# Mutational analysis of a nanobody designed against an HMA domain-containing protein

The target was an HMA domain-containing protein from Flavobacteriaceae.

Target sequence: MKTLLFSLFLCLTFFTTQAQINSKTSDATLLVNGNECNKCSLELTREGLKKMTLATNSESVKIVSFKLKVPGCPTIHVYGHKFNHRGLSALKKASIGSRIAIFGIDTNKGVIKTSVRVTLK

Starting nanobody, numbered sequentially rather than by an antibody scheme: EVQLVESGGGLVQPGGSLRLSCVGSGRTFSIDSMGWYRQAPGQEPEFLARIFLGGPTIYADSVKGRFTISRDLAKSTVYLQMDYLKPEDTAVYYCNANFEDSPDSAWGQGTQVTVSS

Co-folded model of the target and the binder:
Amino acid sequence: MKTLLFSLFLCLTFFTTQAQINSKTSDATLLVNGNECNKCSLELTREGLKKMTLATNSESVKIVSFKLKVPGCPTIHVYGHKFNHRGLSALKKASIGSRIAIFGIDTNKGVIKTSVRVTLK
Amino acid sequence: EVQLVESGGGLVQPGGSLRLSCVGSGRTFSIDSMGWYRQAPGQEPEFLARIFLGGPTIYADSVKGRFTISRDLAKSTVYLQMDYLKPEDTAVYYCNANFEDSPDSAWGQGTQVTVSS
């Protein structure tokens, strides 16, 4: 009886770790300009947009790439965590009130499914 | 709807090579990039490589120079050539596809790679 209880306890602990093996998403929280972002809907000035950066709340989880969509422009693939020259050029063309999307975020430790939506003010 | 199926995994000796394949089917016209992740038991997923529809590639530093991502657009297939394999490369390898105007991804079921003597 006592040995059976030990076996059941060990089996239960192993079952709780099984769920982590199938995770392809990062558990890290997205930071936009240093602020936590779960369902990011932001209003930013053009100056704020030019300085926008992506990070996570974990030093070990680094942004590898993301996508930028500016209305009227093709989707831009950005390598790293800051806008490249193509991204900044597209942002210069955006009108006040434009809804800009940042999505398709890869990290070194999984994807982040959160999208960032920015309205230019 | 897109389905991804990985193949080409298996047992290989240290220093050996493997080539993984990922075949997409369904509405593949909306895919704008494909990539590879891996996950060992009890570990977080690890980004390896991505190839974008226009041709650019990116690699994790841990595999740069040993792994090469490529594609065959006509076959809706992406490949991962893995050279100079080490025991620490042992993992399940997952293919991933991203779509042009969606944060959603498609994932394969994975293919096991084991590097052991």
């Amino acid at each position: 009886m006592k040995t059976l209880l030990f076996s059941l306890f060990l089996c239960l602990t192993f079952f709780t770790t099984q769920a982590q093996i199938n995770s392809k998403t990062s558990d890290a929280t997205l930071l936009v300009n240093g602020n936590e972002c779960n369902k990011c809907s932001l209003e930013l000035t053009r100056e704020g947009l030019k300085k926008m950066t992506l990070a996570t709340n974990s030093e070990s989880v680094k942004i590898v790439s993301f996508k930028l969509k500016v209305p009227g422009c093709p989707t831009i693939h950005v390598y790293g965590h800051k806008f490249n020259h193509r991204g900044l050029s597209a942002l210069k063309k955006a009108s006040i009130g434009s809804r800009i999307a940042i999505f398709g975020i890869d990290t070194n430790k999984g994807v982040i499914k959160t999208s960032v939506r920015v309205t230019l003010k | 709807e897109v389905q991804l199926v990985e193949s080409g995994g298996g047992l290989v000796q240290p220093g050996g090579s493997l080539r993984l394949s990922c075949v997409g089917s369904g509405r593949t016209f909306s895919i704008d990039s494909m990539g590879w992740y891996r996950q060992a038991p009890g570990q977080e997923p690890e980004f390896l490589a991505r190839i974008f529809l226009g041709g650019p590639t990116i690699y994790a530093d841990s595999v740069k120079g040993r792994f090469t991502i490529s594609r065959d657009l006509a076959k809706s297939t992406v490949y991962l050539q893995m050279d100079y394999l080490k025991p620490e490369d042992t993992a399940v390898y997952y293919c991933n596809a991203n779509f042009e105007d969606s944060p959603d991804s498609a994932w394969g079921q994975g293919t096991q790679v084991t590097v052991s003597s």

All structures and mutational effects were predicted by computation, and none was measured experimentally.

## 1. D32Y and I58R

With D32Y in CDR1 and I58R in CDR2, the target was predicted to be engaged far worse than by the starting design, which remained the baseline. Binder D32 had formed a salt bridge with target K67, and binder I58 had rested against target Y79. The variant could not be placed reliably, so its contacts were unknown. Added bulk or the shift toward positive charge near a target lysine may have been responsible.

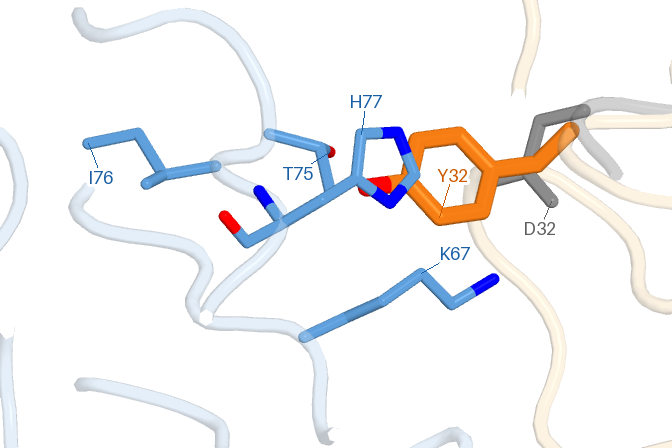
D32Y overlaid on the earlier pose near target K67, T75 and H77, with the old side chain gray, the new one orange and target residues blue. The close-ups each come from a single predicted structure, whose polar contacts are dashed; some don't hold up in repeat predictions, and the text doesn't count them.

## 2. P56T and N98Q

P56T in CDR2 and N98Q in CDR3 were together highly favorable for predicted binding. Binder P56 had only grazed target Y79, whereas threonine packed against it. Likewise, binder N98 had scarcely reached target K67 and G104, whereas the longer glutamine lay against K67. Closer packing at either site could explain the gain, and both mutations entered the baseline.

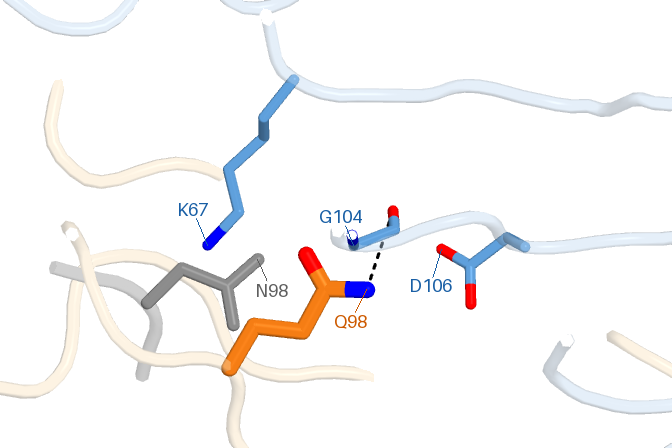
N98Q with target K67, G104 and D106.

## 3. S105N

With S105N in CDR3, computed binding came out stronger than for the baseline. The serine had made no persistent contact, and the asparagine only brushed target V111. However, binder Q98 gained a hydrogen bond to target D106, suggesting an indirect benefit through the positioning of the loop. S105N was carried forward.

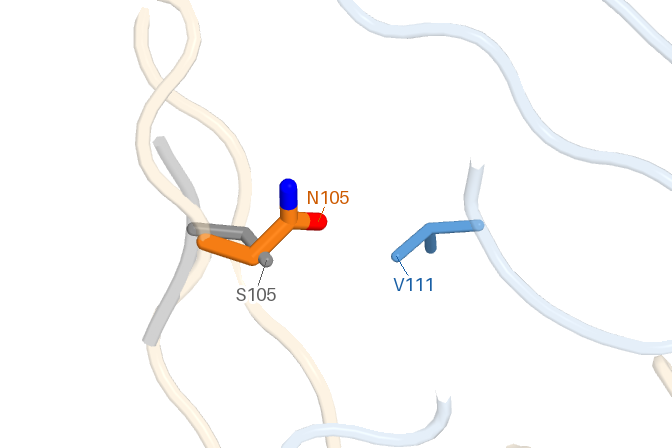
S105N beside target V111.

## 4. F52W and P103H

Introduced into the baseline, F52W in CDR2 and P103H in CDR3 produced no net change in predicted binding. The tryptophan kept the phenylalanine's contacts with target H77 and Y79 and also reached S65. The histidine preserved packing against target F103 and added a hydrogen bond to S115. Loss of the bond between binder Q98 and target D106 may have offset these additions. Neither mutation was kept.

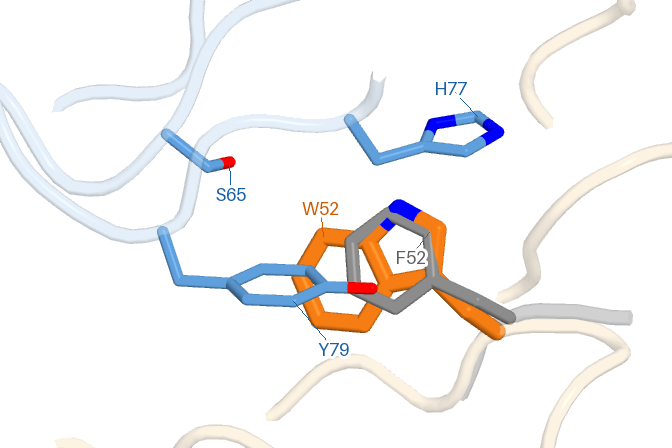
F52W with target S65, H77 and Y79.

## 5. F99Y and E100Q

With the CDR3 mutations F99Y and E100Q in place, the target was predicted to be engaged about as well as by the baseline. Binder residue 99 still bonded to target K67 through its backbone, an interaction available to either aromatic residue. Binder residue 100 lost its backbone hydrogen bond to target T75, while binder Q98 gained a bond to the backbone of target G104. The exchange appeared roughly even, and the baseline was retained.

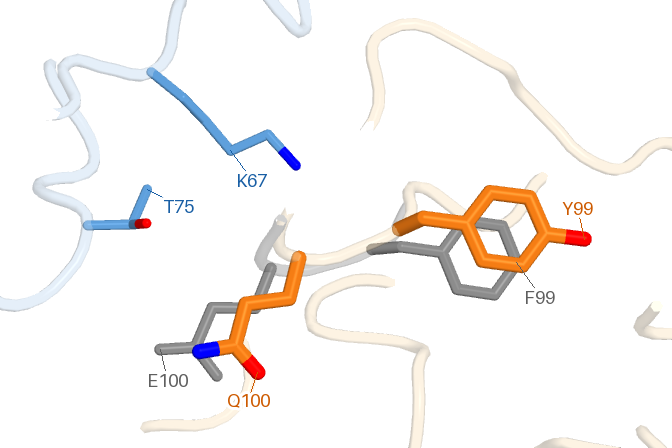
E100Q and F99Y near target K67 and T75.

## 6. D32A and E100N

The combination of D32A and E100N was strongly unfavorable for modelled binding. Binder D32 had made a salt bridge with target K67 and a hydrogen bond to H77, but alanine held no lasting contact. Binder N100 kept the backbone bond to target T75 and added a bond to H77. Target K67 gained a hydrogen bond from binder S33 and lost one from the binder F99 backbone. Removing the polar group at position 32 was a plausible cause, though it was not isolated. The variant was discarded.

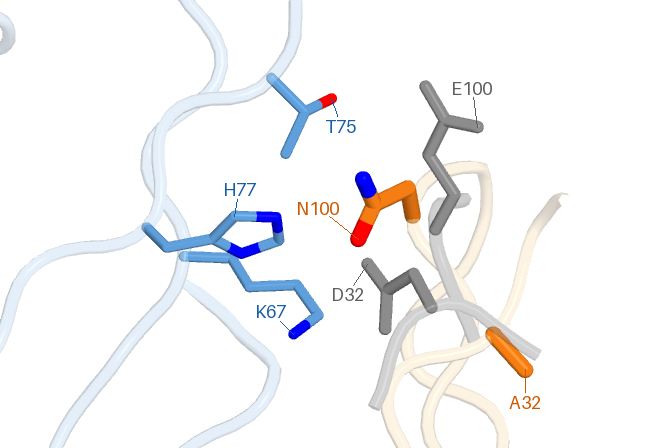
E100N and D32A with target K67, T75 and H77.

## 7. F52Q and I58Y

With F52Q and I58Y in CDR2, predicted binding came out about equal to the baseline. Binder Q52 stayed against target H77 and replaced ring packing on Y79 with a hydrogen bond. The larger binder Y58 reached target V64 as well as Y79. Meanwhile, packing was lost between binder D32 and target H77, and between binder T56 and target Y79. Contacts seemed merely redistributed, and the pair was not adopted.

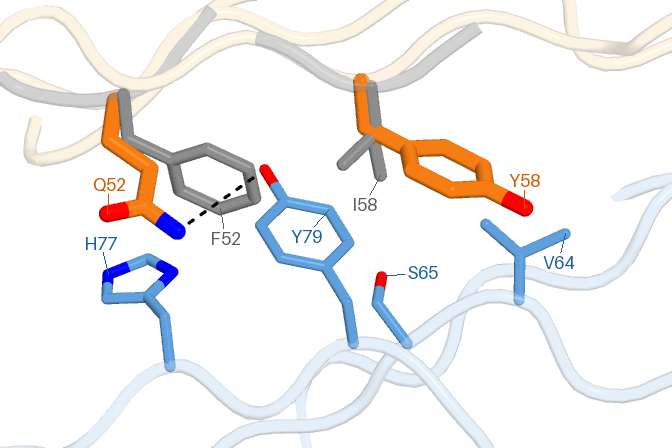
F52Q and I58Y with target V64, S65, H77 and Y79.

## 8. Q98F and N105Y

Introduced into CDR3, Q98F and N105Y produced a large loss in predicted binding. Binder F98 packed against target G104, D106 and V111 but could not reproduce the glutamine's hydrogen bond to D106. Binder Y105 lay against target V111 and K113, where asparagine had only skimmed V111. Binder D32 also lost its bond to target H77. Covering a carboxylate with a nonpolar ring may have cost more than the extra packing returned, and both mutations were dropped.

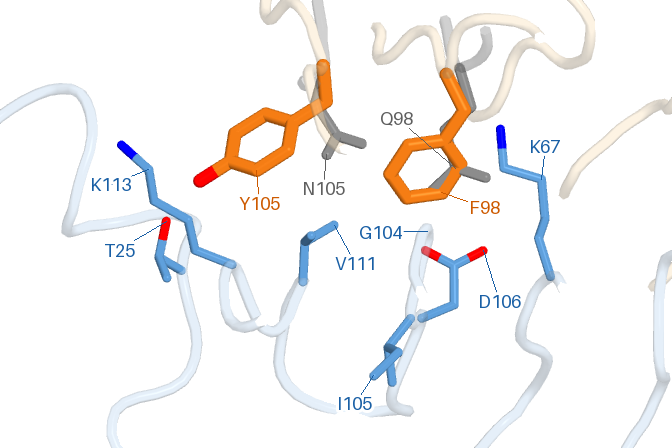
Q98F and N105Y among target G104, D106, V111 and K113.

## 9. R50P and E100P

With R50P in CDR2 and E100P in CDR3, modelled engagement of the target was far worse than for the baseline, which was kept. Binder R50 had formed a salt bridge with target D106, and the binder E100 backbone had bonded to target T75. No dependable pose emerged for the variant. Proline lacks both a charge and a backbone NH and restricts chain geometry, so either mutation could have been disruptive.

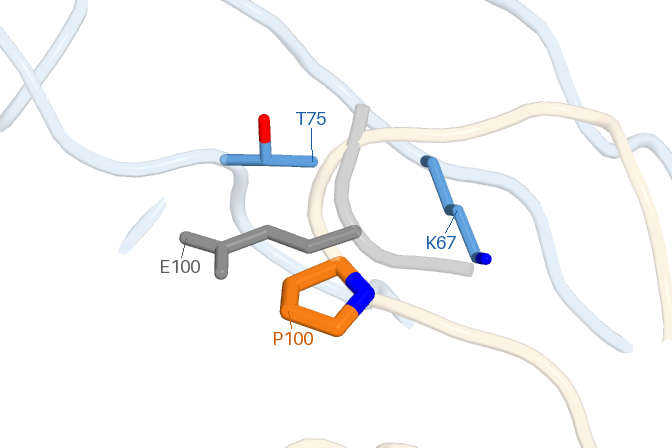
E100P near target K67 and T75.

## 10. D32S, F52V and S102Y

D32S, F52V and S102Y, one in each CDR, were jointly neutral for predicted binding. Binder S32 gave up the salt bridge to target K67 and the bond to H77, while binder V52 retained target H77 but lost Y79. Binder residue 102 stayed at the fringe of target F103, and the binder F99 backbone released target K67. New contacts from binder S33, R50 and Q98 to target K67, D106 and G104, respectively, may have compensated. The baseline was unchanged.

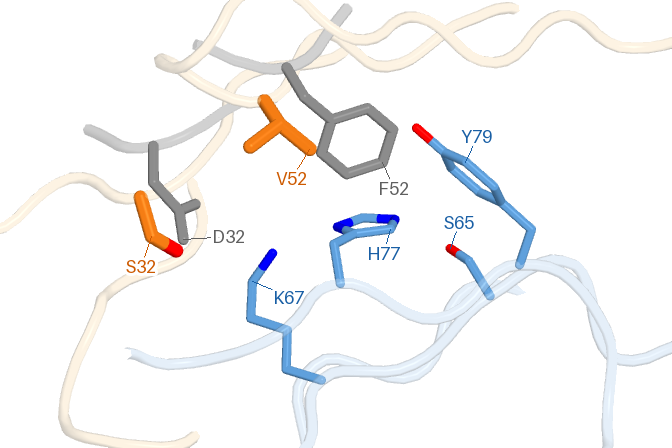
F52V and D32S with target S65, K67, H77 and Y79.

## 11. D32S, F52W and P103L

With D32S, F52W and P103L, computed binding came out far weaker than for the baseline. Binder S32 made a hydrogen bond to target K67 in place of the salt bridge and lost H77. Binder W52 kept target H77 and Y79, and binder L103 extended its packing from target F103 to S115. Binder Q98 lost its bond to target D106, but that had been tolerated in variant 4, so the contacts did not fully explain the decline. The mutations were set aside.

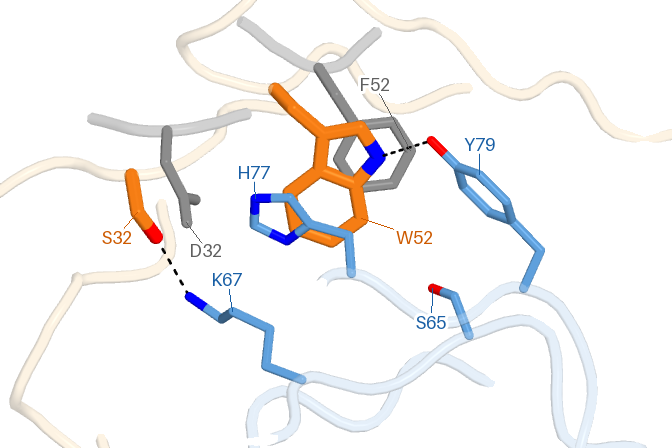
F52W and D32S with target S65, K67, H77 and Y79.

## 12. I58A

Introduced alone, I58A produced a loss in predicted binding and was not kept. Alanine still touched target Y79, but binder F52 and T56 no longer packed against that ring. The larger isoleucine probably helped seat this part of CDR2 around the tyrosine.

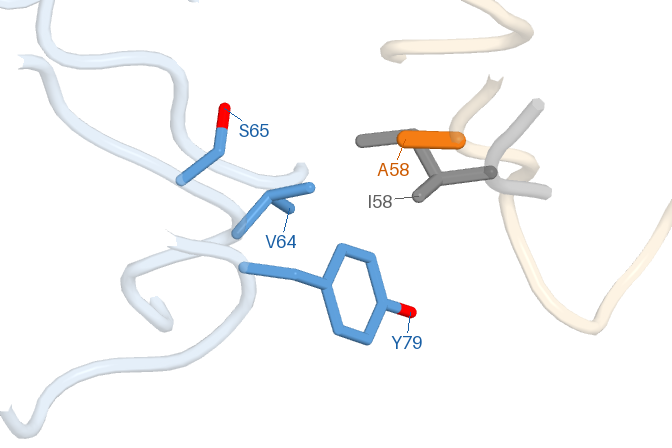
I58A with target V64, S65 and Y79.

## 13. D32Q, F52P and F99Y

With D32Q, F52P and F99Y in place, the target was predicted to be engaged better than by the baseline. Binder Q32 traded the aspartate's contacts for a hydrogen bond to target K67 and packing against K67 and T75. Binder P52 kept target H77 but, like binder T56, lost target Y79. Binder Y99 no longer made the backbone bond to target K67.

Elsewhere, binder S33 bonded to target K67, and binder R50 settled against target H77 and D106. The longer glutamine and compact proline may have allowed a closer fit, although no single mutation could be credited. All three entered the baseline.

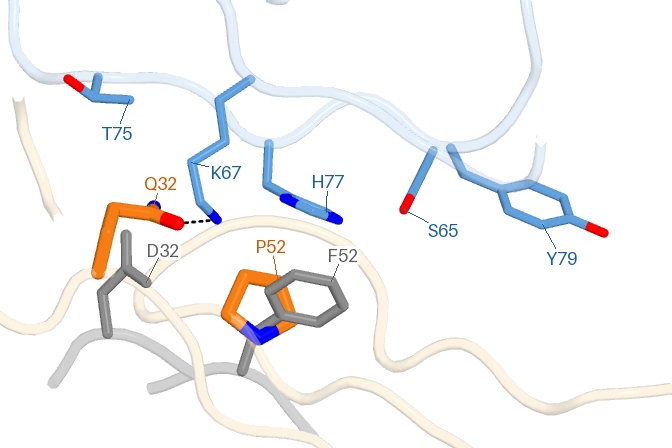
D32Q and F52P with target K67, T75, H77 and Y79.

## 14. P52A

P52A was unfavorable for modelled binding. Both residues packed against target H77, so the local contact did not explain the result. Farther away, binder E100 lost its packing on target T75 and its bond to that residue's backbone, while binder Q98 gained a bond to target G104. The shape or rigidity of proline may have supported the wider pose, and it was retained.

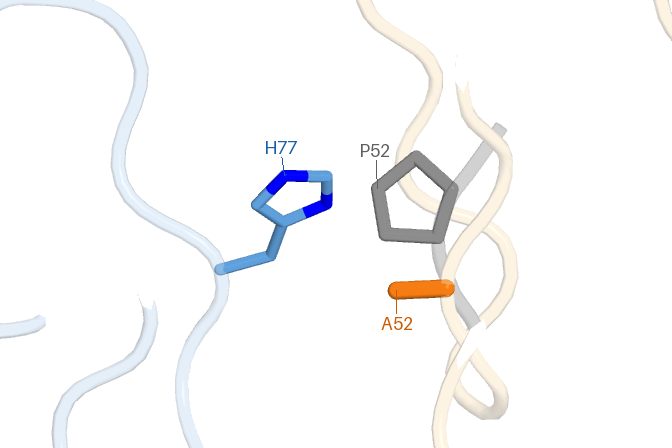
P52A beside target H77.

## 15. N105R

With N105R, predicted binding came out far weaker than for the baseline. Arginine kept the asparagine's packing against target V111 and added a salt bridge with D106 and hydrogen bonds to the G104 and I105 backbone. However, binder Q32 stopped packing against target K67 and T75, and binder S33 lost its bond to target K67. Accommodating the long side chain may have loosened CDR1, outweighing the local gains. Asparagine stayed in the baseline.

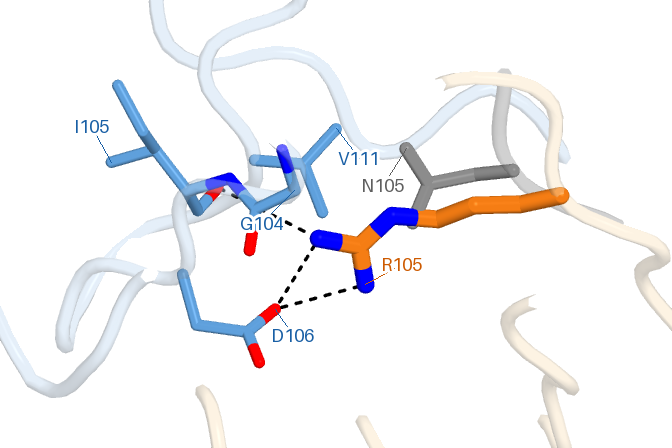
N105R with target G104, I105, D106 and V111.

## 16. R50Q, P52M and G55F

Introduced into CDR2, R50Q, P52M and G55F produced a large loss in computed binding and were discarded. Binder R50 had paired with target D106, binder R50 and P52 had both contacted target H77, and binder G55 had just reached target R86. The variant's placement was too uncertain to assign contacts. As in variant 9, removal of the arginine was a likely contributor, though the accompanying mutations could also have mattered.

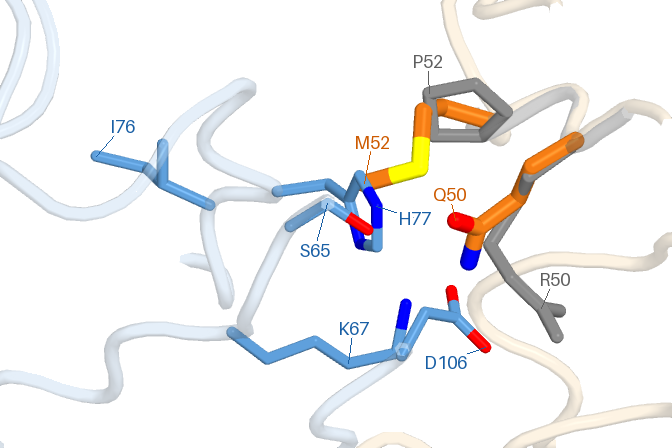
R50Q and P52M overlaid on the earlier pose near target S65, K67, H77 and D106.

## 17. E100Q

With E100Q in place, predicted engagement of the target about matched the baseline. Binder E100 had held target T75 through packing and both side-chain and backbone hydrogen bonds, whereas glutamine kept only the bond from its own backbone. The side-chain interactions therefore appeared to add little net benefit. The mutation was not adopted.

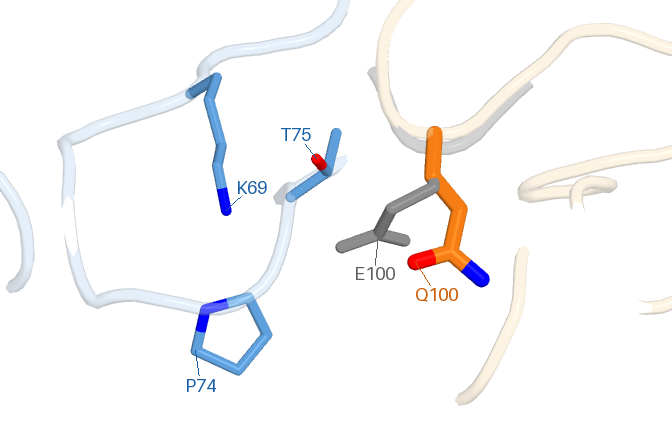
E100Q with target K69, P74 and T75.

## 18. I58N, Y99H and S102G

I58N, Y99H and S102G were together unfavorable for predicted binding. Binder residue 58 still met target Y79, and binder residues 99 and 102 remained marginal contacts. Binder Q32, however, lost its hold on target K67 and T75, while binder D101 gained a bond to target T75. Poorer hydrophobic support at position 58 would agree with variant 12, but the effects could not be separated. The baseline was retained.

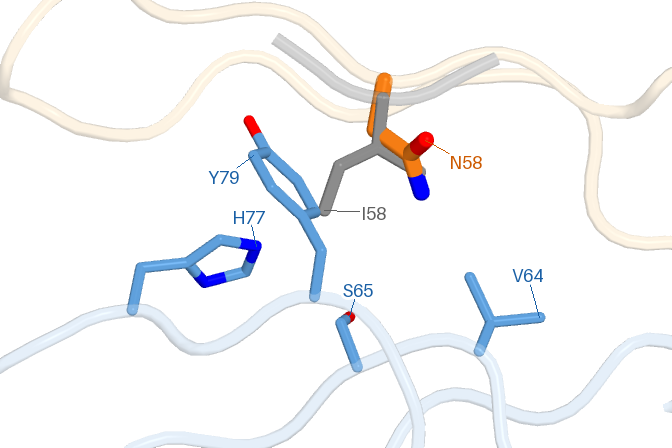
I58N with target V64, S65, H77 and Y79.

## Final design and target preferences

Variant 13 was the best design overall and was predicted to bind far better than the starting nanobody, with a confidently modelled interface. It carried D32Q, F52P, P56T, N98Q, F99Y and S105N.

Final sequence: EVQLVESGGGLVQPGGSLRLSCVGSGRTFSIQSMGWYRQAPGQEPEFLARIPLGGTTIYADSVKGRFTISRDLAKSTVYLQMDYLKPEDTAVYYCNAQYEDSPDNAWGQGTQVTVSS

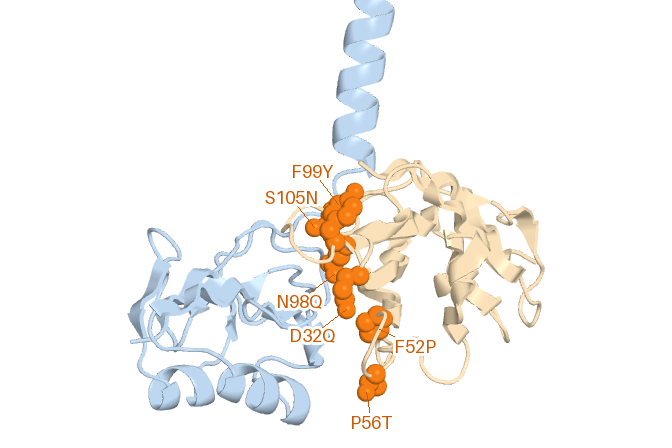
The final complex, with the target pale blue, the binder pale orange and side chains that differ from the start as orange spheres.

The predictions favored polar partners for target K67 and D106: glutamine at binder positions 32 and 98, supported by S33, and a salt-bridging arginine at 50. They also favored proline over alanine at binder 52 against target H77, a sizeable hydrophobic side chain at binder 58 against target Y79, and asparagine at binder 105 beside target V111. Binder position 100 accepted glutamate or glutamine at target T75. Binder framework residues Y37, Q39, E44, P45, F47, Y94 and W107 formed the rest of the interface, largely around target K24 and D106 to V111, but were never varied.

The predictions disfavored shortening binder I58 and placing arginine at 105, along with combinations that removed R50, put alanine or tyrosine at 32, or placed aromatic rings at both 98 and 105. Extra contacts from bulkier side chains often brought no predicted gain when existing hydrogen bonds to target K67 or D106 were lost.